The target was male specific serum polypeptide beta 2 from Tephritidae.

Target sequence: MKYFIVILAAVVLAQAADDDYKLKTPEEFNAMARECHREFPFSKELQNQEDNLDFSDDETVRKYEVCFYRKLGILDADNNFNGDRLVKQFEAVLDVEGIEQKVNNCVDKNEQGRPVDEYVSRIQRCIDKTDIAPNLLKVIGKL

Starting antibody Fv, numbered sequentially along each chain: VH: QVQLVQSGAEVKKPGASVKVSCKAFGYTFTSYLIHWVRQAPGQGLEWVGWIDPNSGDTNYAQKFQGRVTMTRDTSISTAYMELSRLRSDDTAVYYCARSHTRRPRLRIWGQGTMVTVSS VL: DIQMTQSPSSVSASVGDRVTIACRASESIEFLLNWYQQRPGKAPQLLIYAASILASGVPSRFSGSGSGTDFTLTINSLQPEDFATYYCQQDYSERVTFGGGTKLEIK

Predicted starting complex, target first:
Amino acid sequence: MKYFIVILAAVVLAQAADDDYKLKTPEEFNAMARECHREFPFSKELQNQEDNLDFSDDETVRKYEVCFYRKLGILDADNNFNGDRLVKQFEAVLDVEGIEQKVNNCVDKNEQGRPVDEYVSRIQRCIDKTDIAPNLLKVIGKL
Amino acid sequence: QVQLVQSGAEVKKPGASVKVSCKAFGYTFTSYLIHWVRQAPGQGLEWVGWIDPNSGDTNYAQKFQGRVTMTRDTSISTAYMELSRLRSDDTAVYYCARSHTRRPRLRIWGQGTMVTVSS
Amino acid sequence: DIQMTQSPSSVSASVGDRVTIACRASESIEFLLNWYQQRPGKAPQLLIYAASILASGVPSRFSGSGSGTDFTLTINSLQPEDFATYYCQQDYSERVTFGGGTKLEIK
């Protein structure tokens, strides 16, 4: 009973944290991107791929993307990718039509159980095919 | 091209009602809020309220509660604002503007409709 | 409702000047503040959103800053087309409120 009450309280707090998601400012977006690039530095070739939104599959890029979405509070400690938070965050900092539909078409529940970096990378490569990606690069200000 | 086109200027006497239309082009009408914002001559912007064209839900500024009715016809992608019991200080340009349902950022504005209330 | 207070109500300036316009919210709105430019006889146009992000097509001489309750719009090197009225507006609440406006006039 005592542990059950603690579990329920933790679930309520996690749901309240999801409901209380604090939007990140454009400046915070840029700072988090810089921190993750510092932790997972891109070679000149990867920087060029980023500028052209044409990434090859690369371990450093996948680690950077995991770092970035964790700092944003979109990827949680249990490796769940919160699409609703991503929609809210993108709507706050981007002037792009149909963000909710575009994000929802890309986010899945990782039902095949792939490693978290492959899971996040699949989502990001899907988003890269939309006009969200070039607008996001403009807001982040290139690292 | 995304745009909002409003009905023409109106001249009304005190005590009458006015109904202004706002026709949407170039986007899914039911996916965004329509706001109404007015501006008296030489004055600032004043929010009147919004309608959600999908549900028909409305939210009105306190000042207009009981005098304003916002409606829509989704078959012709048109929103309406009706203001009743007009008085001279309702003389203003009335704008419609579009926003996302969660972020009332007014990116697209109609051209405005002048409503003149004079005796 | 969240009250938005703009200052000054008007400012006279010359082409090439730097102008700063202030906006204060009655409670925290985080960074969810928009700026609009309205030229005489025209509908308002979105200038800045999220306190600091320029809307599409807006020249880089415009900038916005602030968070919480205190926000500024800055115009570096004023141009003739910048003489207009500027409004702040919070989009933190679904109930929209505007600042009173700041009229920028040629000196």

All structures and binding outcomes below were predicted by a computational model, not measured.

## Heavy-chain Arg105→Trp

Heavy-chain Arg105→Trp, in CDR-H3, ranked lower than the starting design. The arginine had hydrogen-bonded to the backbone of target Glu91, Ala92 and Leu94, where a helix gives way to a loop. The variant could not be placed reliably, but tryptophan's single side-chain donor probably could not replace a guanidinium group that reached several carbonyls. The starting sequence remained the working design.

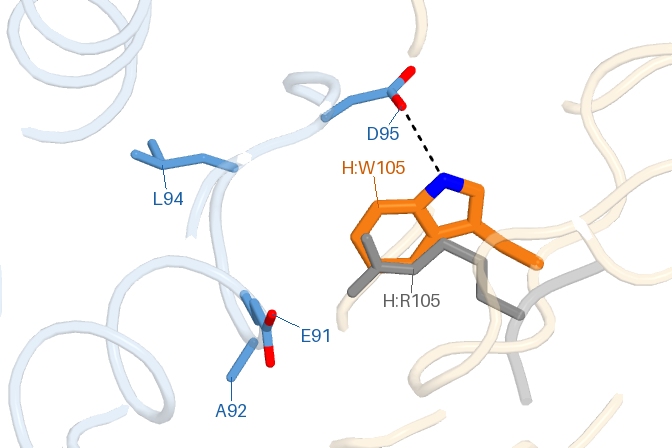
Heavy-chain Arg105→Trp, with the old side chain in gray, the new one in orange, and target Glu91, Ala92, Leu94 and Asp95 in blue. Only one of the repeated predictions is pictured each time, with dashes for its possible hydrogen bonds; the text counts only contacts that most of the models share.

## Heavy-chain Tyr32→Phe and light-chain Leu32→Val

Pairing heavy-chain Tyr32→Phe with light-chain Leu32→Val was predicted to diminish binding greatly. The CDR-H1 tyrosine had packed against and hydrogen-bonded to target Glu97, while the CDR-L1 leucine had rested on target Leu23. Removing the hydroxyl or shortening the leucine could each have been costly, but the pose was uncertain and their effects could not be separated.

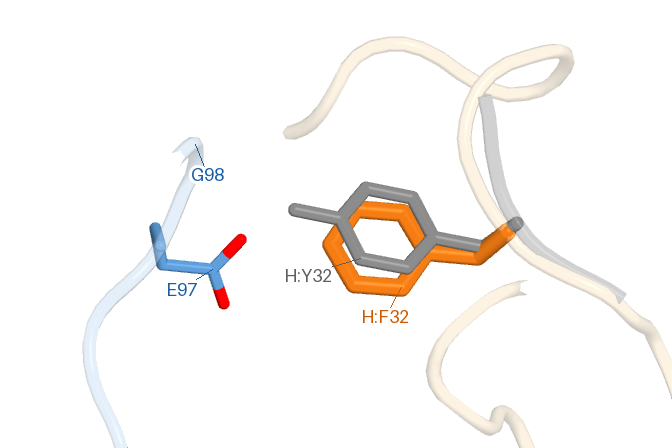
Heavy-chain Tyr32→Phe, superimposed on the earlier design's pose, with target Glu97 and Gly98.

## Light-chain Phe31→Met

Light-chain Phe31→Met, in CDR-L1, underperformed the working design in silico. The phenyl ring had covered two stretches of the target, Leu23 through Pro26 and the helical pair Ala92 and Val93. No dependable pose emerged for methionine, which is also nonpolar but may have been too slender and flexible to cover that surface.

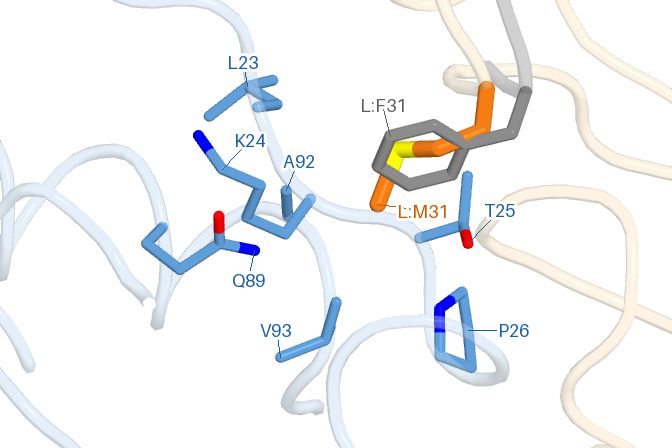
Light-chain Phe31→Met beside target Leu23 through Pro26, Gln89, Ala92 and Val93.

## Light-chain Phe31→Gln

With light-chain Phe31→Gln, the design ranked far worse, and its binding geometry was unclear. Glutamine has roughly methionine's reach but ends in a polar amide. Its larger penalty suggested that the patch around target Pro26 and Ala92 preferred a nonpolar partner.

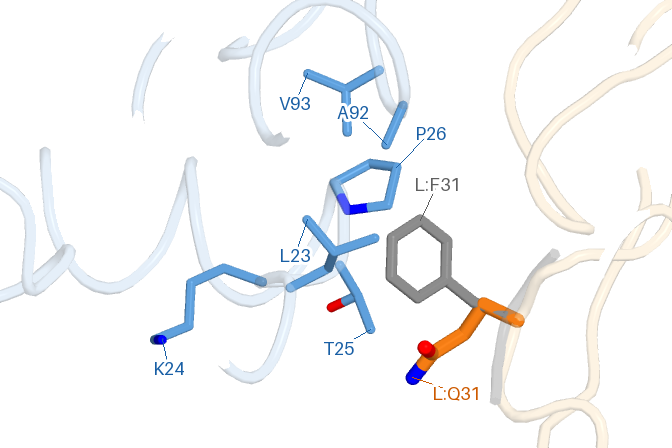
Light-chain Phe31→Gln, overlaid on the earlier design's pose, with target Leu23 through Pro26, Ala92 and Val93.

## Heavy-chain Leu33→Ala and Asn54→Asp

Heavy-chain Leu33→Ala in CDR-H1 and Asn54→Asp in CDR-H2 together ranked far higher, and both entered the working design. Neither position made steady contact with the target before or after.

The interface changed elsewhere. Heavy-chain His100 gained packing against target Asp95 and a hydrogen bond to Glu97. Heavy-chain Tyr32 traded its hydrogen bond to target Glu97 for one to the Gly98 backbone, and light-chain Ser52 lost its bond to target Glu27. The smaller alanine or the added charge may have let the binding loops settle differently, but neither mutation could be credited alone.

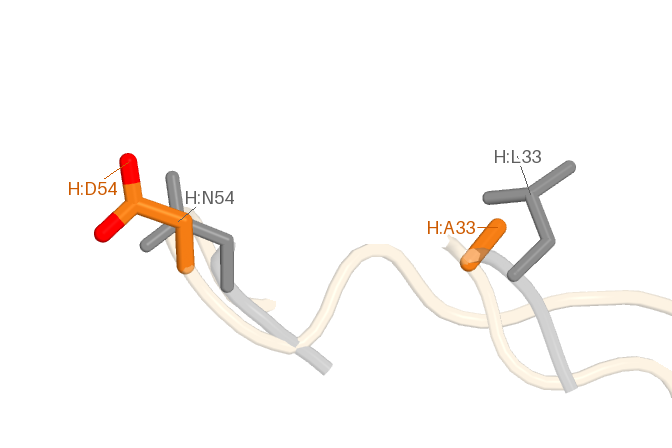
Heavy-chain Leu33→Ala and Asn54→Asp, with no target residue near enough to show.

## Heavy-chain Ser99→Pro

Heavy-chain Ser99→Pro was expected to enhance affinity and was carried forward. Neither serine nor proline consistently touched the target, but the neighboring heavy-chain His100 gained a hydrogen bond to target Asp95. Because proline restricts backbone rotation, it may have held CDR-H3 in a shape suited to this acidic target loop.

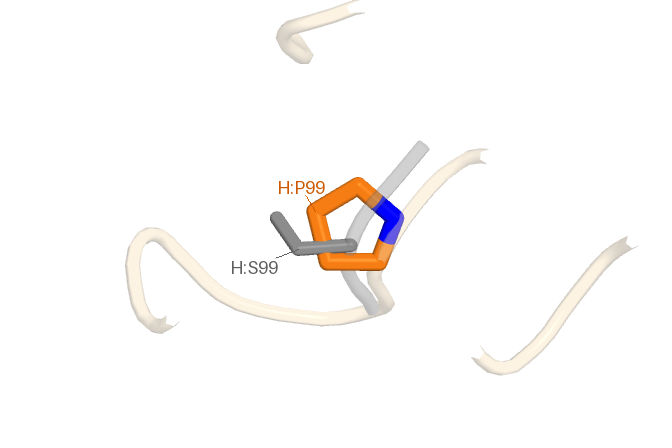
Heavy-chain Ser99→Pro, with no target residue within drawing range.

## Light-chain Phe31→His and Ser52→Trp

A variant combining light-chain Phe31→His and Ser52→Trp ranked far lower than the working design. The phenylalanine had lain against target Leu23 through Pro26 and Ala92, whereas the CDR-L2 serine had only grazed target Pro26 and Glu27. Neither replacement could be positioned with confidence. Histidine's smaller, polar ring may have packed poorly, tryptophan may have crowded the interface edge, or both.

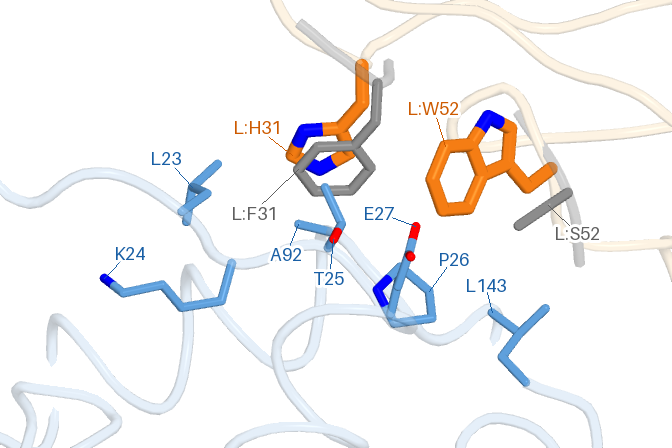
Light-chain Phe31→His and Ser52→Trp with target Leu23 through Glu27, Ala92 and Leu143.

## Heavy-chain Arg98→Ser

Heavy-chain Arg98→Ser, in CDR-H3, was expected to reduce affinity sharply. Arginine had formed a salt bridge with target Glu97, whereas the short, neutral serine made no lasting target contact. Heavy-chain His100 also lost its hydrogen bond to that glutamate, so the penalty plausibly reflected one carboxylate losing two partners.

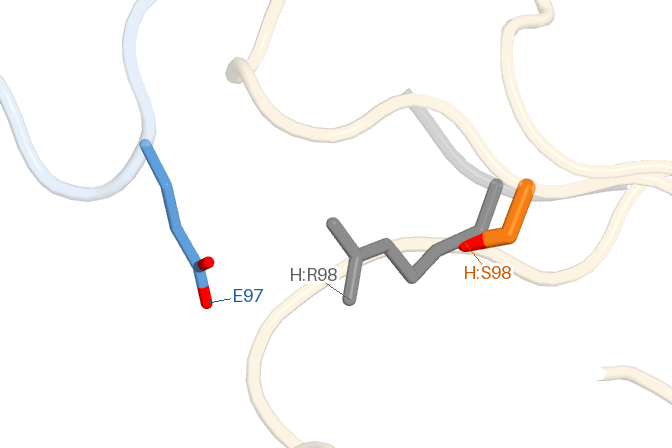
Heavy-chain Arg98→Ser near target Glu97.

## Heavy-chain His100→Leu

Heavy-chain His100→Leu outperformed the working design in silico and was retained. Histidine had hydrogen-bonded to and packed against target Asp95 and Glu97. Leucine gave up those bonds but kept the packing, and its backbone hydrogen-bonded to that of target Gly98.

Nearby, heavy-chain Tyr32 regained its bond to target Glu97, and heavy-chain Arg102 and Arg107 gained packing against target Glu100 and Asp95, respectively. Heavy-chain Arg105 lost its bond to the target Ala92 backbone. A closer fit across several residues apparently outweighed the lost hydrogen bonds.

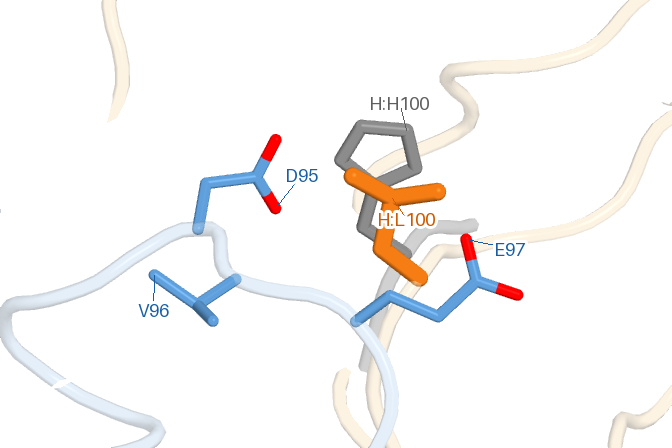
Heavy-chain His100→Leu with target Asp95, Val96 and Glu97.

## Light-chain Phe31→Ser

Light-chain Phe31→Ser ranked far worse than the updated working design. Of the broad target surface that phenylalanine had covered, serine touched only Thr25, and the antibody shifted on the target. The ring therefore seemed to help fix the binding orientation as well as bury surface.

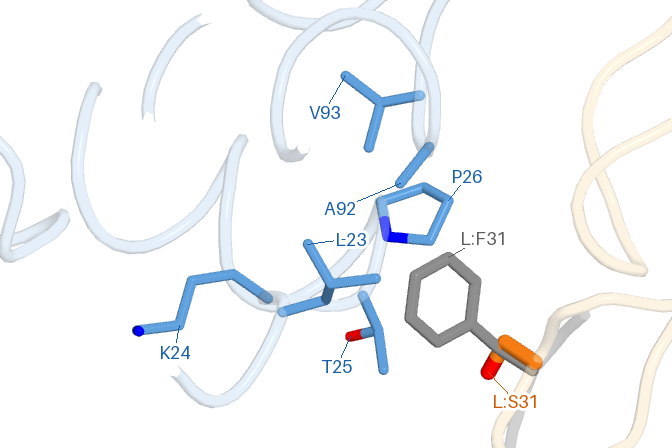
Light-chain Phe31→Ser beside target Leu23 through Pro26, Ala92 and Val93.

## Heavy-chain Leu100→Asn

Heavy-chain Leu100→Asn left the ranking essentially unchanged, and leucine stayed in the working design. Asparagine still packed against target Asp95 and Glu97, and it hydrogen-bonded to Asp95 while the backbone bond to Gly98 disappeared. Heavy-chain Arg105 recovered its bond to target Ala92, but heavy-chain Tyr32 lost its bond to target Glu97 and heavy-chain Arg107 its packing against target Asp95. These exchanges appeared to cancel, suggesting that the position did not require a hydrophobic residue.

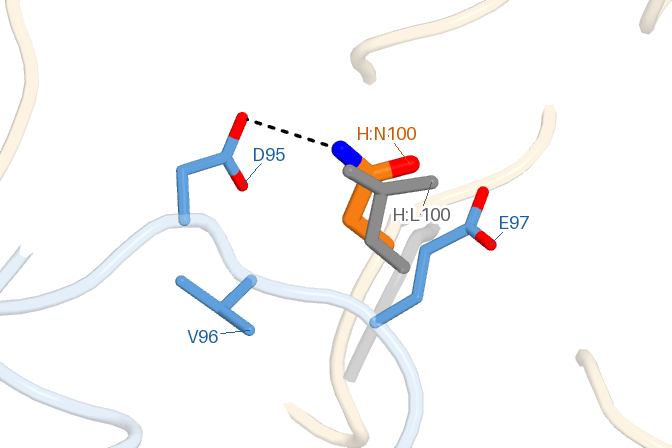
Heavy-chain Leu100→Asn with target Asp95, Val96 and Glu97.

## Light-chain Tyr49→Thr and Ser52→Ala

Together, light-chain Tyr49→Thr and Ser52→Ala were predicted to diminish binding. The framework tyrosine had lain along target Val93, Leu94 and Asp95, hydrogen-bonding to the backbone of Val93 and Asp95. Threonine kept only the packing against Asp95, and alanine lost serine's glancing contact with target Pro26 and Glu27.

CDR-H3 gained some contacts and lost others, including the salt bridge from heavy-chain Arg105 to target Asp95. Losing the tyrosine's reach seemed the likelier cause, although that mutation was not tested alone.

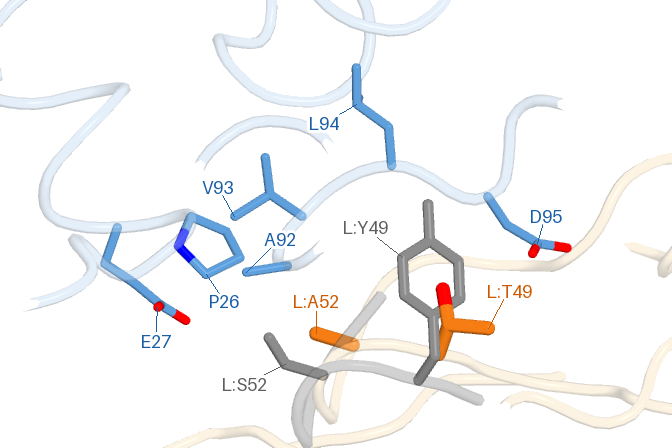
Light-chain Tyr49→Thr and Ser52→Ala with target Pro26, Glu27 and Ala92 through Asp95.

## Heavy-chain Leu100→Glu

The heavy-chain Leu100→Glu variant underperformed in silico by a wide margin. Glutamate preserved leucine's packing against target Asp95, but lost the backbone bond to Gly98 and brought a negative charge close to Glu97. Since neutral, polar asparagine had been tolerated here, charge repulsion was a more convincing explanation than polarity.

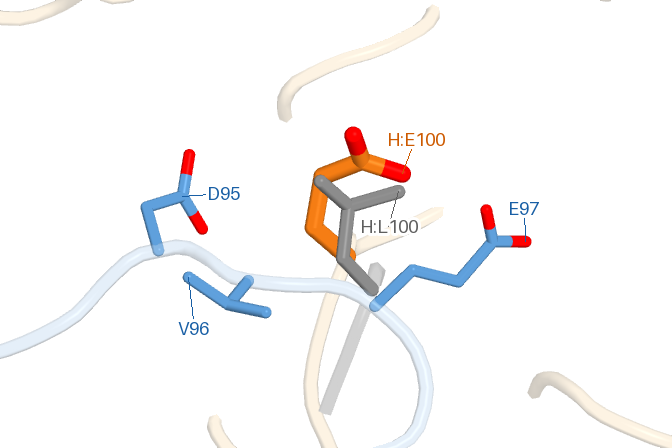
Heavy-chain Leu100→Glu near target Asp95, Val96 and Glu97.

## Heavy-chain Arg102→Trp

Heavy-chain Arg102→Trp ranked far lower than the working design. This CDR-H3 arginine had packed against and formed salt bridges with two helical target residues, Glu91 and Glu100, which tryptophan merely brushed. Among other shifts, heavy-chain Arg103 lost its packing against target Glu91, and heavy-chain Arg105 its salt bridge to target Asp95. Aromatic bulk apparently could not substitute for a positive charge between two carboxylates.

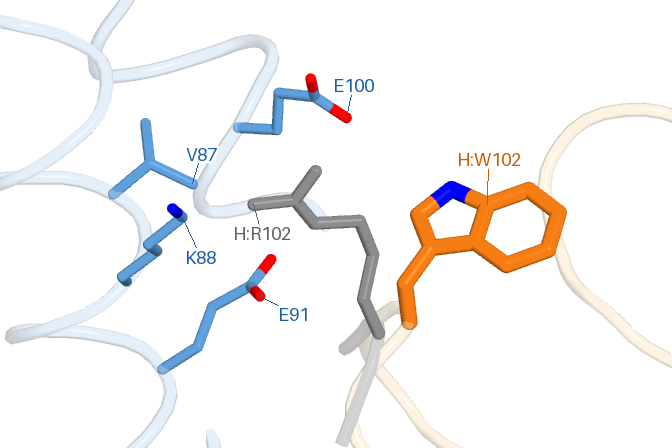
Heavy-chain Arg102→Trp with target Val87, Lys88, Glu91 and Glu100.

## Light-chain Phe31→Ile

Light-chain Phe31→Ile was expected to reduce affinity greatly. Like serine, isoleucine retained only the contact with target Thr25. Light-chain Leu32 gained packing against target Ala92, while light-chain Tyr49 lost its bond to the target Val93 backbone. Hydrophobicity alone seemed insufficient, probably because a short, branched side chain could not span the surface covered by a flat ring.

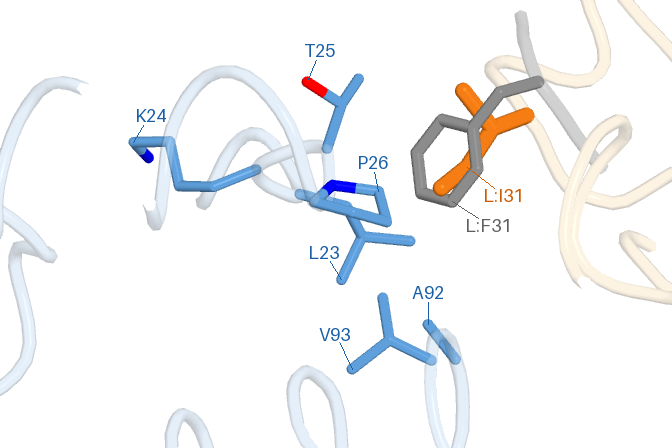
Light-chain Phe31→Ile beside target Leu23 through Pro26, Ala92 and Val93.

## Final design and target preferences

The top-ranked design carried heavy-chain Leu33→Ala, Asn54→Asp, Ser99→Pro and His100→Leu, with the light chain unchanged. It ranked far better than the starting design, and its interface was predicted with confidence.

Final sequence: VH: QVQLVQSGAEVKKPGASVKVSCKAFGYTFTSYAIHWVRQAPGQGLEWVGWIDPDSGDTNYAQKFQGRVTMTRDTSISTAYMELSRLRSDDTAVYYCARPLTRRPRLRIWGQGTMVTVSS VL: DIQMTQSPSSVSASVGDRVTIACRASESIEFLLNWYQQRPGKAPQLLIYAASILASGVPSRFSGSGSGTDFTLTINSLQPEDFATYYCQQDYSERVTFGGGTKLEIK

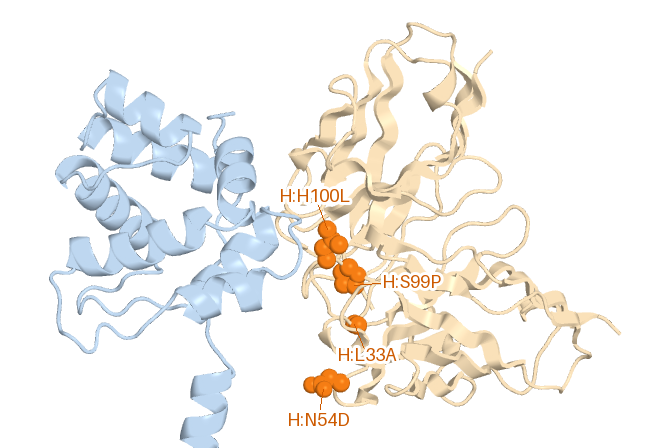
The whole final complex, with the target in pale blue, the antibody in pale orange and the side chains that differ from the start as orange spheres.

The predictions favored a positively charged CDR-H3 facing the target's acidic stretch from Glu91 to Glu100. Heavy-chain Arg98 paired with target Glu97, heavy-chain Arg102 with target Glu91 and Glu100, and heavy-chain Arg105 and Arg107 with target Asp95. Aromatic residues completed the interface. Light-chain Phe31 covered target Leu23 through Pro26 and Ala92 and outranked every replacement tried. Light-chain Tyr49 and heavy-chain Tyr32 combined packing with hydrogen bonds to the target backbone, though each was mutated only as part of a pair.

Within the heavy chain, the predictions preferred a neutral, medium-sized leucine or asparagine at position 100 and, away from direct contact, proline at 99 and the pairing of Ala33 with Asp54. They argued against replacing heavy-chain Arg98, Arg102 or Arg105 with uncharged residues, placing a carboxylate beside target Glu97, or exchanging the ring of light-chain Phe31 for a smaller, more polar or more flexible side chain.